Mutating a minibinder against a NucA/NucB deoxyribonuclease domain

A tyrosine at the end of a short β-strand is the landmark of this site on the target, a NucA/NucB deoxyribonuclease domain-containing protein from Actinomycetes. The binder has 64 residues. All structures and binding effects here come from computation, not measurement, and may be mistaken.

Target sequence: MGPNTGGCVYAQFTPTYDVSTLNNDTAQVAWHIQWAQRNLAGKWGRKGFGPELTRTMDSALITANRNVACPASIPRPVGKSCDEYPFASTYQGGSLNPDHSCYMVPATQNSLEGSRYRRPWYAANRVLDKDKFWVNVVLPAGITDQEITEKTRAFVKCPG

Starting binder: METLRIPEENKEVFEKILKKLGITDSNPYRVDLSDEEFEKVVEEFRKIIKEDPKKVKGIDGEVL

Predicted starting complex, target first:
């Protein structure tokens, strides 16, 4: 049985979404999240350091979050699209939270992270509206803080 | 597909229902159910609510 069947979830459990720098489908999104979890004041979704994220299923809020964090007025380089953190699909997204970031990542990675990894993860773990979750960035083994800083040095918070 | 959210205060009742229905699951965080099993779980909650509503705190959403 899988996420397409009925089921129950224990409300006090907070599952963790792993997003990987080692996966070619998600790598630059994962590095953006790593930067955001280290540099945003709220440390959003970073277990042990900041609060859980809470998923929103309200499409109007999701759209508003995207429009605030990634407005159409910001130029998109060829092959890139605007990635925001915290995710637009959360109550911690940009329309309710000025402490957010965006970065221009490869458009295919941005699309795949959402469609192939995050939304199926929500379904598999029965993360519904207002349910809590953590985000963990999977890093290369043995990577140092200095190497992480160098990997994320080019990340520039989008204007807006 | 529907998901019933089980708050801490209803955990004991929920686990008794699963035991009554012979449903076993090793996952400590969620229980995936067939459509038939889900309907039976909802039915058991409704019976308890009818007989002693204070045993079940709040019902999420449109399931119950």
């Amino acid at each position: 049985m899988g996420p397409n069947t009925g089921g129950c979830v224990y409300a006090q459990f907070t599952p963790t979404y792993d997003v990987s720098t080692l996966n070619n489908d998600t790598a630059q999104v994962a590095w953006h999240i790593q930067w955001a979890q280290r540099n945003l004041a709220g440390k959003w979704g970073r277990k042990g350091f900041g609060p859980e994220l809470t998923r929103t299923m309200d499409s109007a809020l999701i759209t508003a979050n995207r429009n605030v964090a990634c407005p159409a007025s910001i130029p998109r380089p060829v092959g890139k699209s605007c990635d925001e953190y915290p995710f637009a699909s959360t109550y911690q997204g940009g329309s309710l939270n000025p402490d957010h970031s965006c970065y221009m990542v490869p458009a295919t990675q941005n699309s795949l992270e959402g469609s192939r990894y995050r939304r199926p993860w929500y379904a598999a773990n029965r993360v519904l509206d207002k349910d809590k979750f953590w985000v963990n960035v999977v890093l290369p083994a043995g990577i140092t803080d200095q190497e992480i800083t160098e990997k994320t040095r080019a990340f520039v918070k989008c204007p807006g | 597909m529907e998901t019933l959210r089980i708050p801490e205060e209803n955990k004991e009742v929920f686990e008794k229902i699963l035991k009554k229905l012979g449903i076993t699951d090793s996952n400590p965080y969620r229980v995936d159910l067939s459509d038939e099993e889900f309907e039976k779980v909802v039915e058991e909650f409704r019976k308890i609510i009818k007989e002693d509503p204070k045993k079940v705190k709040g019902i999420d959403g449109e399931v119950l």

At the start, two binder strands make backbone hydrogen bonds to the target strand running from G7 to Y10, and the binder's first helix lies against that tyrosine. Each variant is made from, and compared with, the best design so far.

The first variant combines E2H and D32Y. Binder E2, in the first strand, pairs its backbone with target G7, while D32, in the second, forms a salt bridge with target R126. The predicted interface after these mutations is less stable, and they are dropped. No reliable pose emerges. Tyrosine lacks the charge for the salt bridge, which may matter, but either mutation could be responsible.

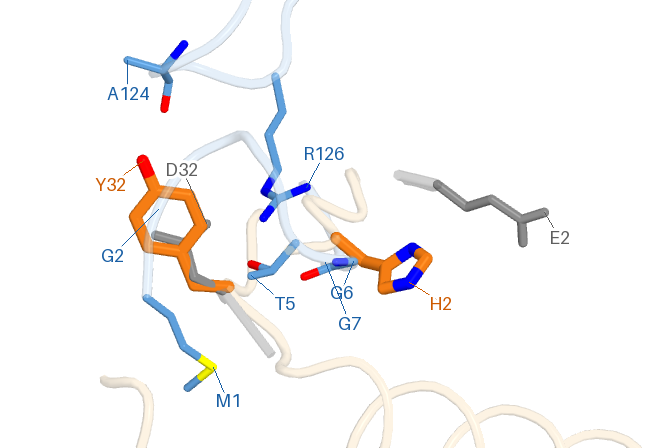
E2H and D32Y overlaid on the earlier pose near target G7 and R126, with old side chains gray, new ones orange and target residues blue. The close-ups each come from a single predicted structure, whose polar contacts are dashed; the text goes by what most predictions agree on, which may be fewer bonds.

T3Y replaces a first-strand threonine that hydrogen-bonds to target R126 and rests against C8, V9, R126 and L128. The mutation seems to diminish predicted affinity, so T3 stays. The binder's placement becomes uncertain, perhaps because the ring is too large for the space threonine occupies.

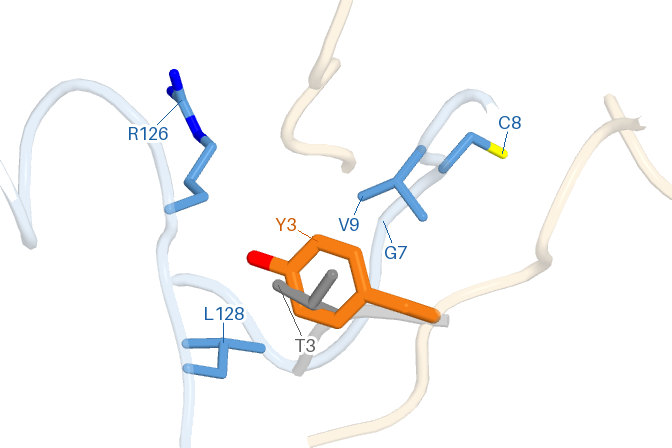
T3Y among target C8, V9, R126 and L128.

T3Y is next paired with L33I, in a binder loop where leucine touches target G7 and makes backbone hydrogen bonds with T5 and G6. Due to the pair, the modelled interaction is undermined, and neither is kept. Again there is no dependable pose, and isoleucine apparently does not compensate for the tyrosine.

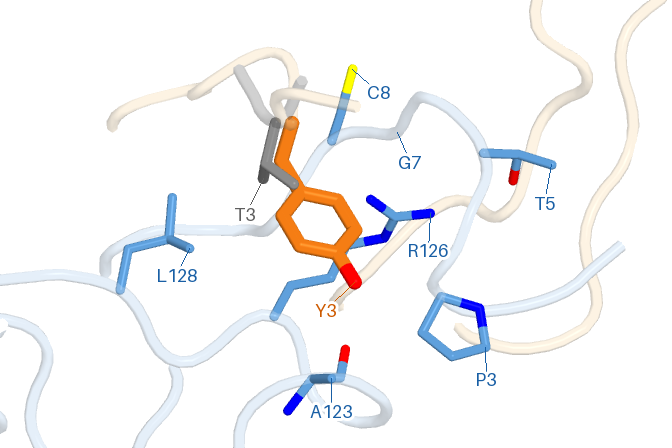
T3Y overlaid on the earlier pose near target C8, R126 and L128.

M1I and L4I alter the binder's N-terminal end. M1 lies against target N4 and T5, while L4 touches target C8 and pairs its backbone with G7 and V9. Scoring this variant suggests better binding to the target, and it becomes the best design so far. I1 now meets target P3, and I4 keeps the leucine's contacts. The new packing or the strand preference of a β-branched residue could explain the gain.

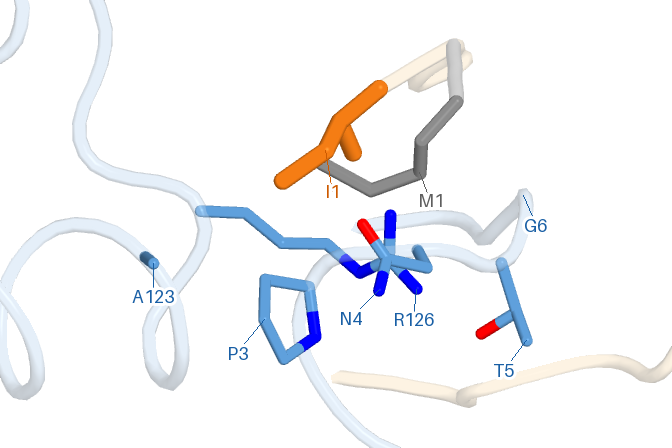
M1I beside target P3, N4 and T5.

E8N changes a first-helix glutamate that hydrogen-bonds to target Q12, and L33N changes the loop leucine beside target G6 and G7. In this variant, the binder's predicted hold is much weaker, and both are discarded. No trustworthy pose is found. Asparagine may be too short to reach Q12, or too polar to stand in for leucine.

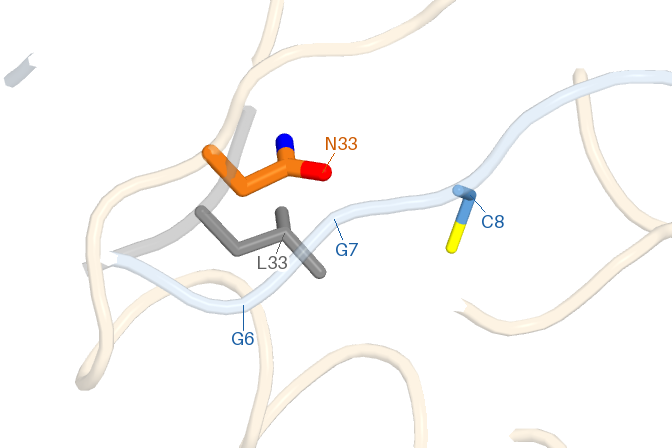
L33N beside target G6, G7 and C8.

D25Q changes a binder loop residue with no lasting target contact. The computed interface after D25Q is plausibly more stable, and the mutation is carried forward. Q25 hydrogen-bonds to target Y10 and leans against it, although binder E8 loses its hydrogen bond to target Q12. The longer, neutral side chain probably reaches a tyrosine that aspartate could not.

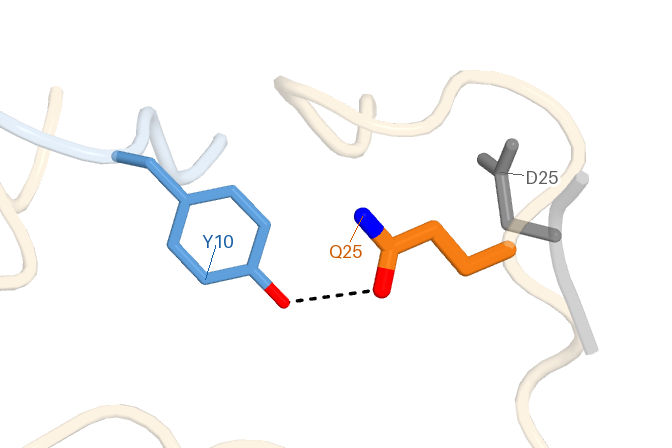
D25Q with target Y10.

R5F replaces a first-strand arginine that touches target L128 and forms a salt bridge with D131. It seems to diminish predicted affinity sharply, so R5 stays. The binder cannot be placed reliably. A likely cause is that phenylalanine offers the target's carboxylate neither a charge nor a hydrogen bond.

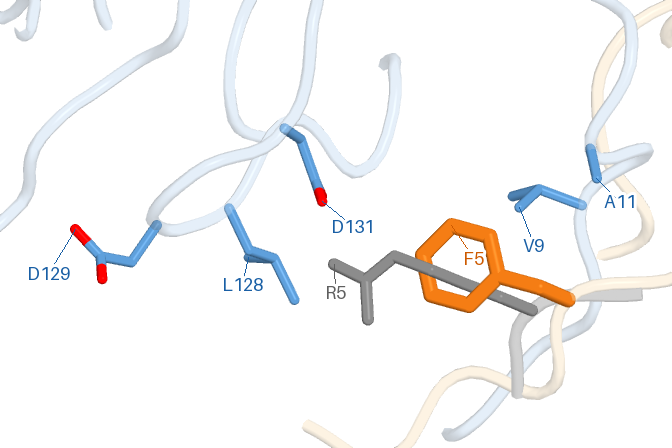
R5F near target V9, L128 and D131.

V31I comes with K50E. Binder V31, in the second strand, pairs its backbone with target C8, while K50, in the second helix, makes no consistent contact. Due to these mutations, the predicted interaction is undermined, and both are dropped. I31 keeps the backbone bond and E50 gains no partner, so the contacts do not explain the loss.

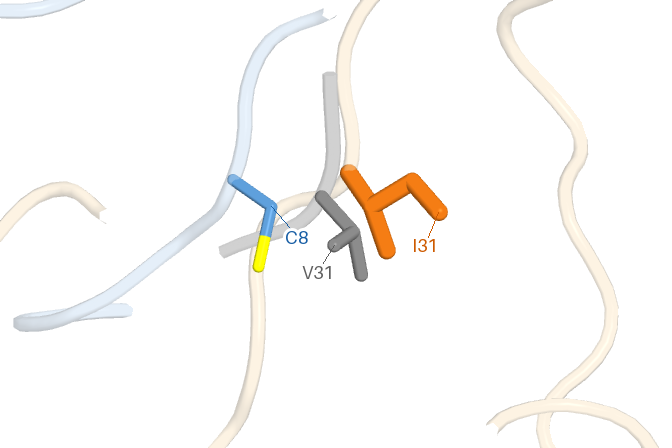
V31I beside target C8.

K11L and R30I exchange two positive charges for hydrophobic side chains. K11, in the first helix, rests on target Y10. R30, in the second strand, touches target V9 and hydrogen-bonds to N125 and the backbone of A124. Scoring the pair suggests better binding, and both are adopted. L11 stays on Y10, and I30 lies against target F13, N125 and R126. Binder R5 and Y29 gain packing against target D131 and Y10 respectively, while binder I6 loses its packing against V9. Nonpolar contact may outweigh the lost hydrogen bonds, though this variant cannot divide the credit.

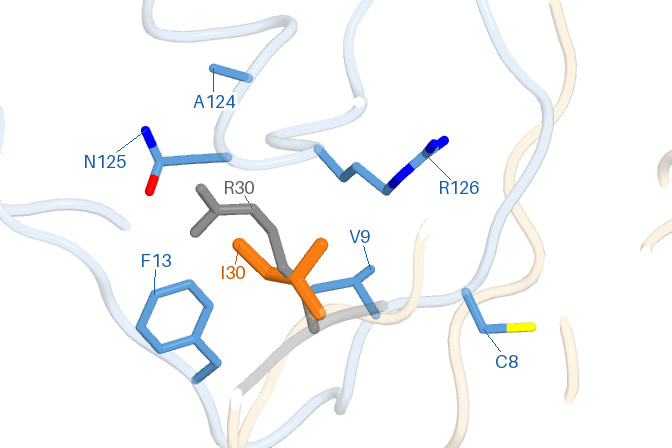
R30I among target V9, F13, N125 and R126.

I4S puts a small polar residue where the binder's isoleucine covers target C8 and pairs with G7 and V9. In the I4S variant, the modelled hold on the target is far weaker, so I4 stays. Serine keeps the backbone bonds but not the packing on C8, and binder T3 and F38 lose contact with target V9 and G6 respectively. Strand pairing appears to need hydrophobic support here.

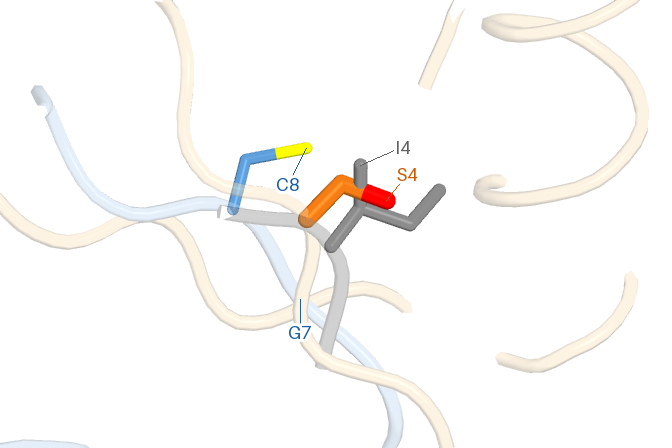
I4S beside target G7 and C8.

R5L and I6L change first-strand neighbours. R5 forms the salt bridge with target D131, and I6 touches target C8 while pairing with V9 and A11. The predicted interface afterwards is much less stable, and the pair is rejected. There is no reliable pose to inspect. Loss of the salt bridge would agree with R5F, but I6L may contribute.

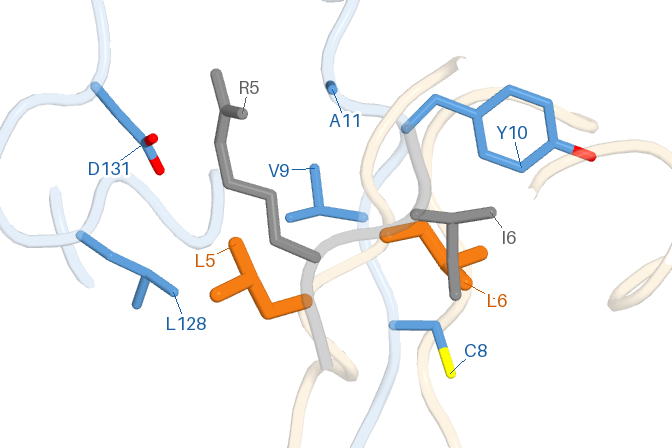
R5L and I6L overlaid on the earlier pose near target C8, V9, A11 and D131.

T3S trims the threonine set among target C8, V9, R126 and L128, and I30L reshapes the residue against target F13, N125 and R126. Together they seem to diminish computed affinity, and the variant is set aside. S3 retains only the hydrogen bond to R126, while L30 trades F13 for V9. Binder V31 gains packing on target C8, and R5 loses its packing on D131. Threonine's missing methyl group is a plausible, though unisolated, cause.

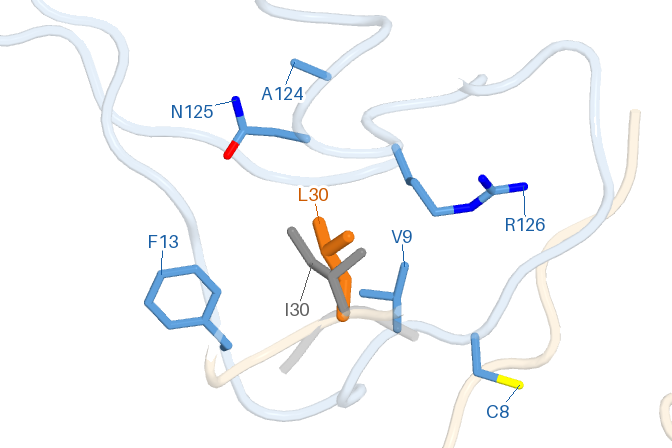
I30L among target V9, F13, N125 and R126.

L11K restores the original lysine where leucine lies on target Y10. Due to L11K, the predicted interaction is severely undermined, so L11 stays. The pose is uncertain, but leucine probably makes the better nonpolar partner for the ring. Earlier designs tolerate lysine alongside R30, so the size of the penalty may depend on the surrounding sequence.

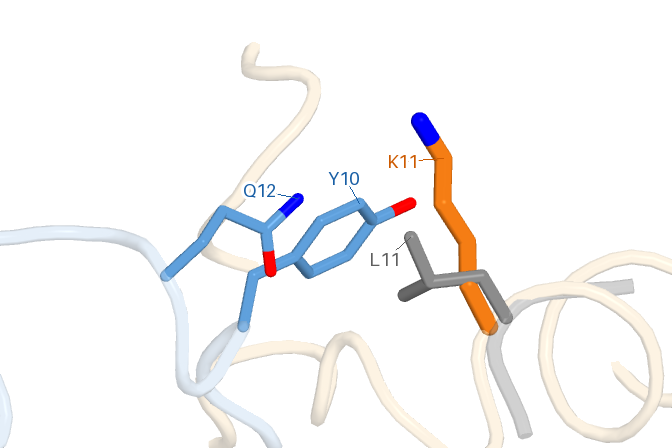
L11K overlaid on the earlier pose near target Y10 and Q12.

R5T and D32E alter the binder's salt bridges to target D131 and R126 respectively. Scoring them suggests much poorer binding, and neither is kept. No convincing pose results. Glutamate preserves the charge at greater length, whereas threonine removes it, so position 5 is again the likelier suspect.

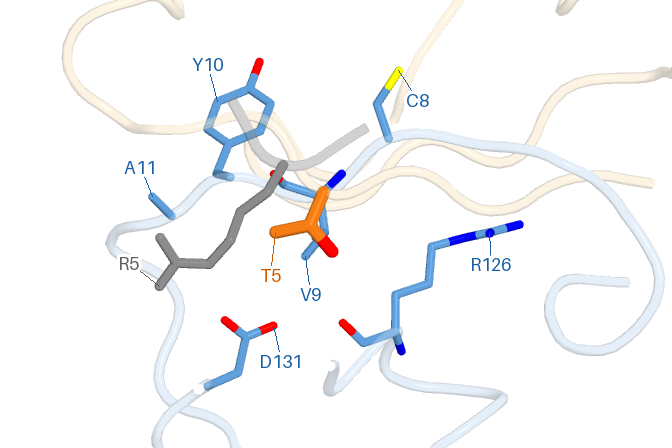
R5T overlaid on the earlier pose near target V9 and D131.

I4L returns leucine to the position over target C8, and Y29H changes a loop residue that touches target Y10 and F13 and shares a backbone bond with Y10. In this variant, the binder's expected hold is far weaker, and the best design so far stands. Without a dependable pose, the cause is unclear. Losing β-branching may matter, although the starting design accommodates L4.

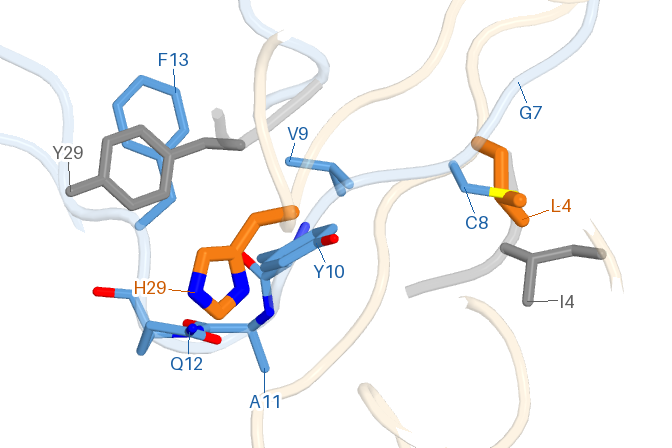
I4L and Y29H overlaid on the earlier pose near target C8, Y10 and F13.

E2N and Q25K change the binder residues that pair with the backbone of target G7 and hydrogen-bond to target Y10. The modelled interface is plausibly as stable as before, and the mutations are not adopted. N2 and K25 keep those bonds, although binder I1, T3 and R5 lose packing on target T5, L128 and D131 respectively. Both positions seem to accept another polar side chain.

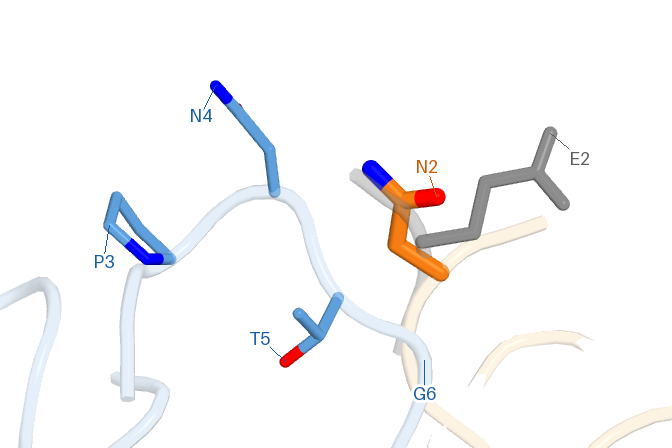
E2N near target P3, N4, T5 and G6.

Y29H and I30L are now combined. Binder Y29 lies against target Y10 and F13, and I30 against F13, N125 and R126. The pair seems to enhance predicted affinity and is kept. H29 retains the F13 contact and the backbone bond to Y10, L30 touches V9 and N125, and binder V31 gains packing on target C8. Binder T3 and R5 lose packing on L128 and D131. The second strand may sit better, though the contacts give no clear reason. Both mutations appear in earlier losing variants, which points to T3S and I4L as the liabilities there, or to these neighbours working only together.

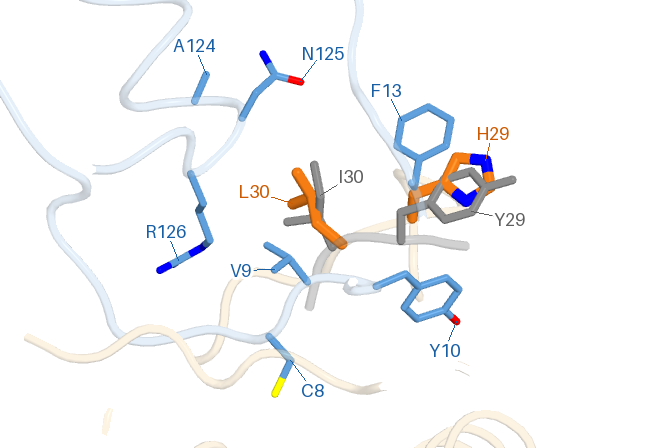
Y29H and I30L near target V9, Y10, F13 and N125.

This variant is the best overall, and is predicted to bind far better than the start, with a confidently modelled interface. It carries M1I, L4I, K11L, D25Q, Y29H and R30L.

Final binder: IETIRIPEENLEVFEKILKKLGITQSNPHLVDLSDEEFEKVVEEFRKIIKEDPKKVKGIDGEVL

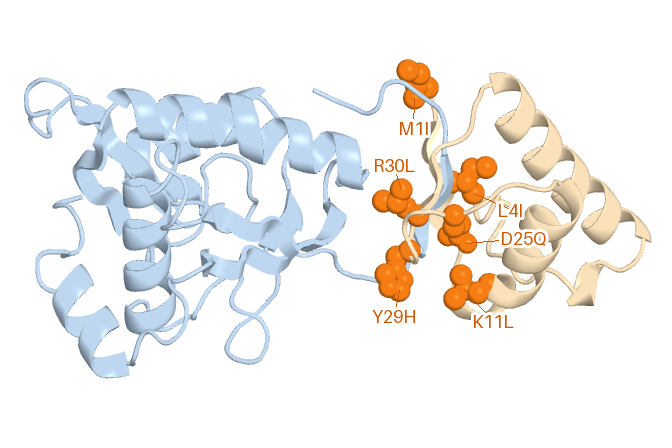
The final complex, with the target pale blue, the binder pale orange and side chains that differ from the start as orange spheres.

The predictions favor a binder that pairs its backbone with the target from G6 to A11, through binder positions 2, 4 and 6 and positions 29, 31 and 33. They favor hydrophobic cover over target C8, especially from I4, with I6, F14 and V31 alongside. Target Y10 is best served by L11 and F14 against it and by polar partners such as E15 and Q25. Binder H29 and L30 together suit the patch formed by target V9, F13 and N125. At the charged edge, the favored set is R5 for target D131, with T3 and D32 for target R126.

The predictions argue most clearly against a bulky ring at binder position 3, a small polar residue at 4, replacing the arginine at 5, and lysine at 11. Changes at 6, 8, 31, 32 and 33 appear only in losing pairs, so the case against them is less certain.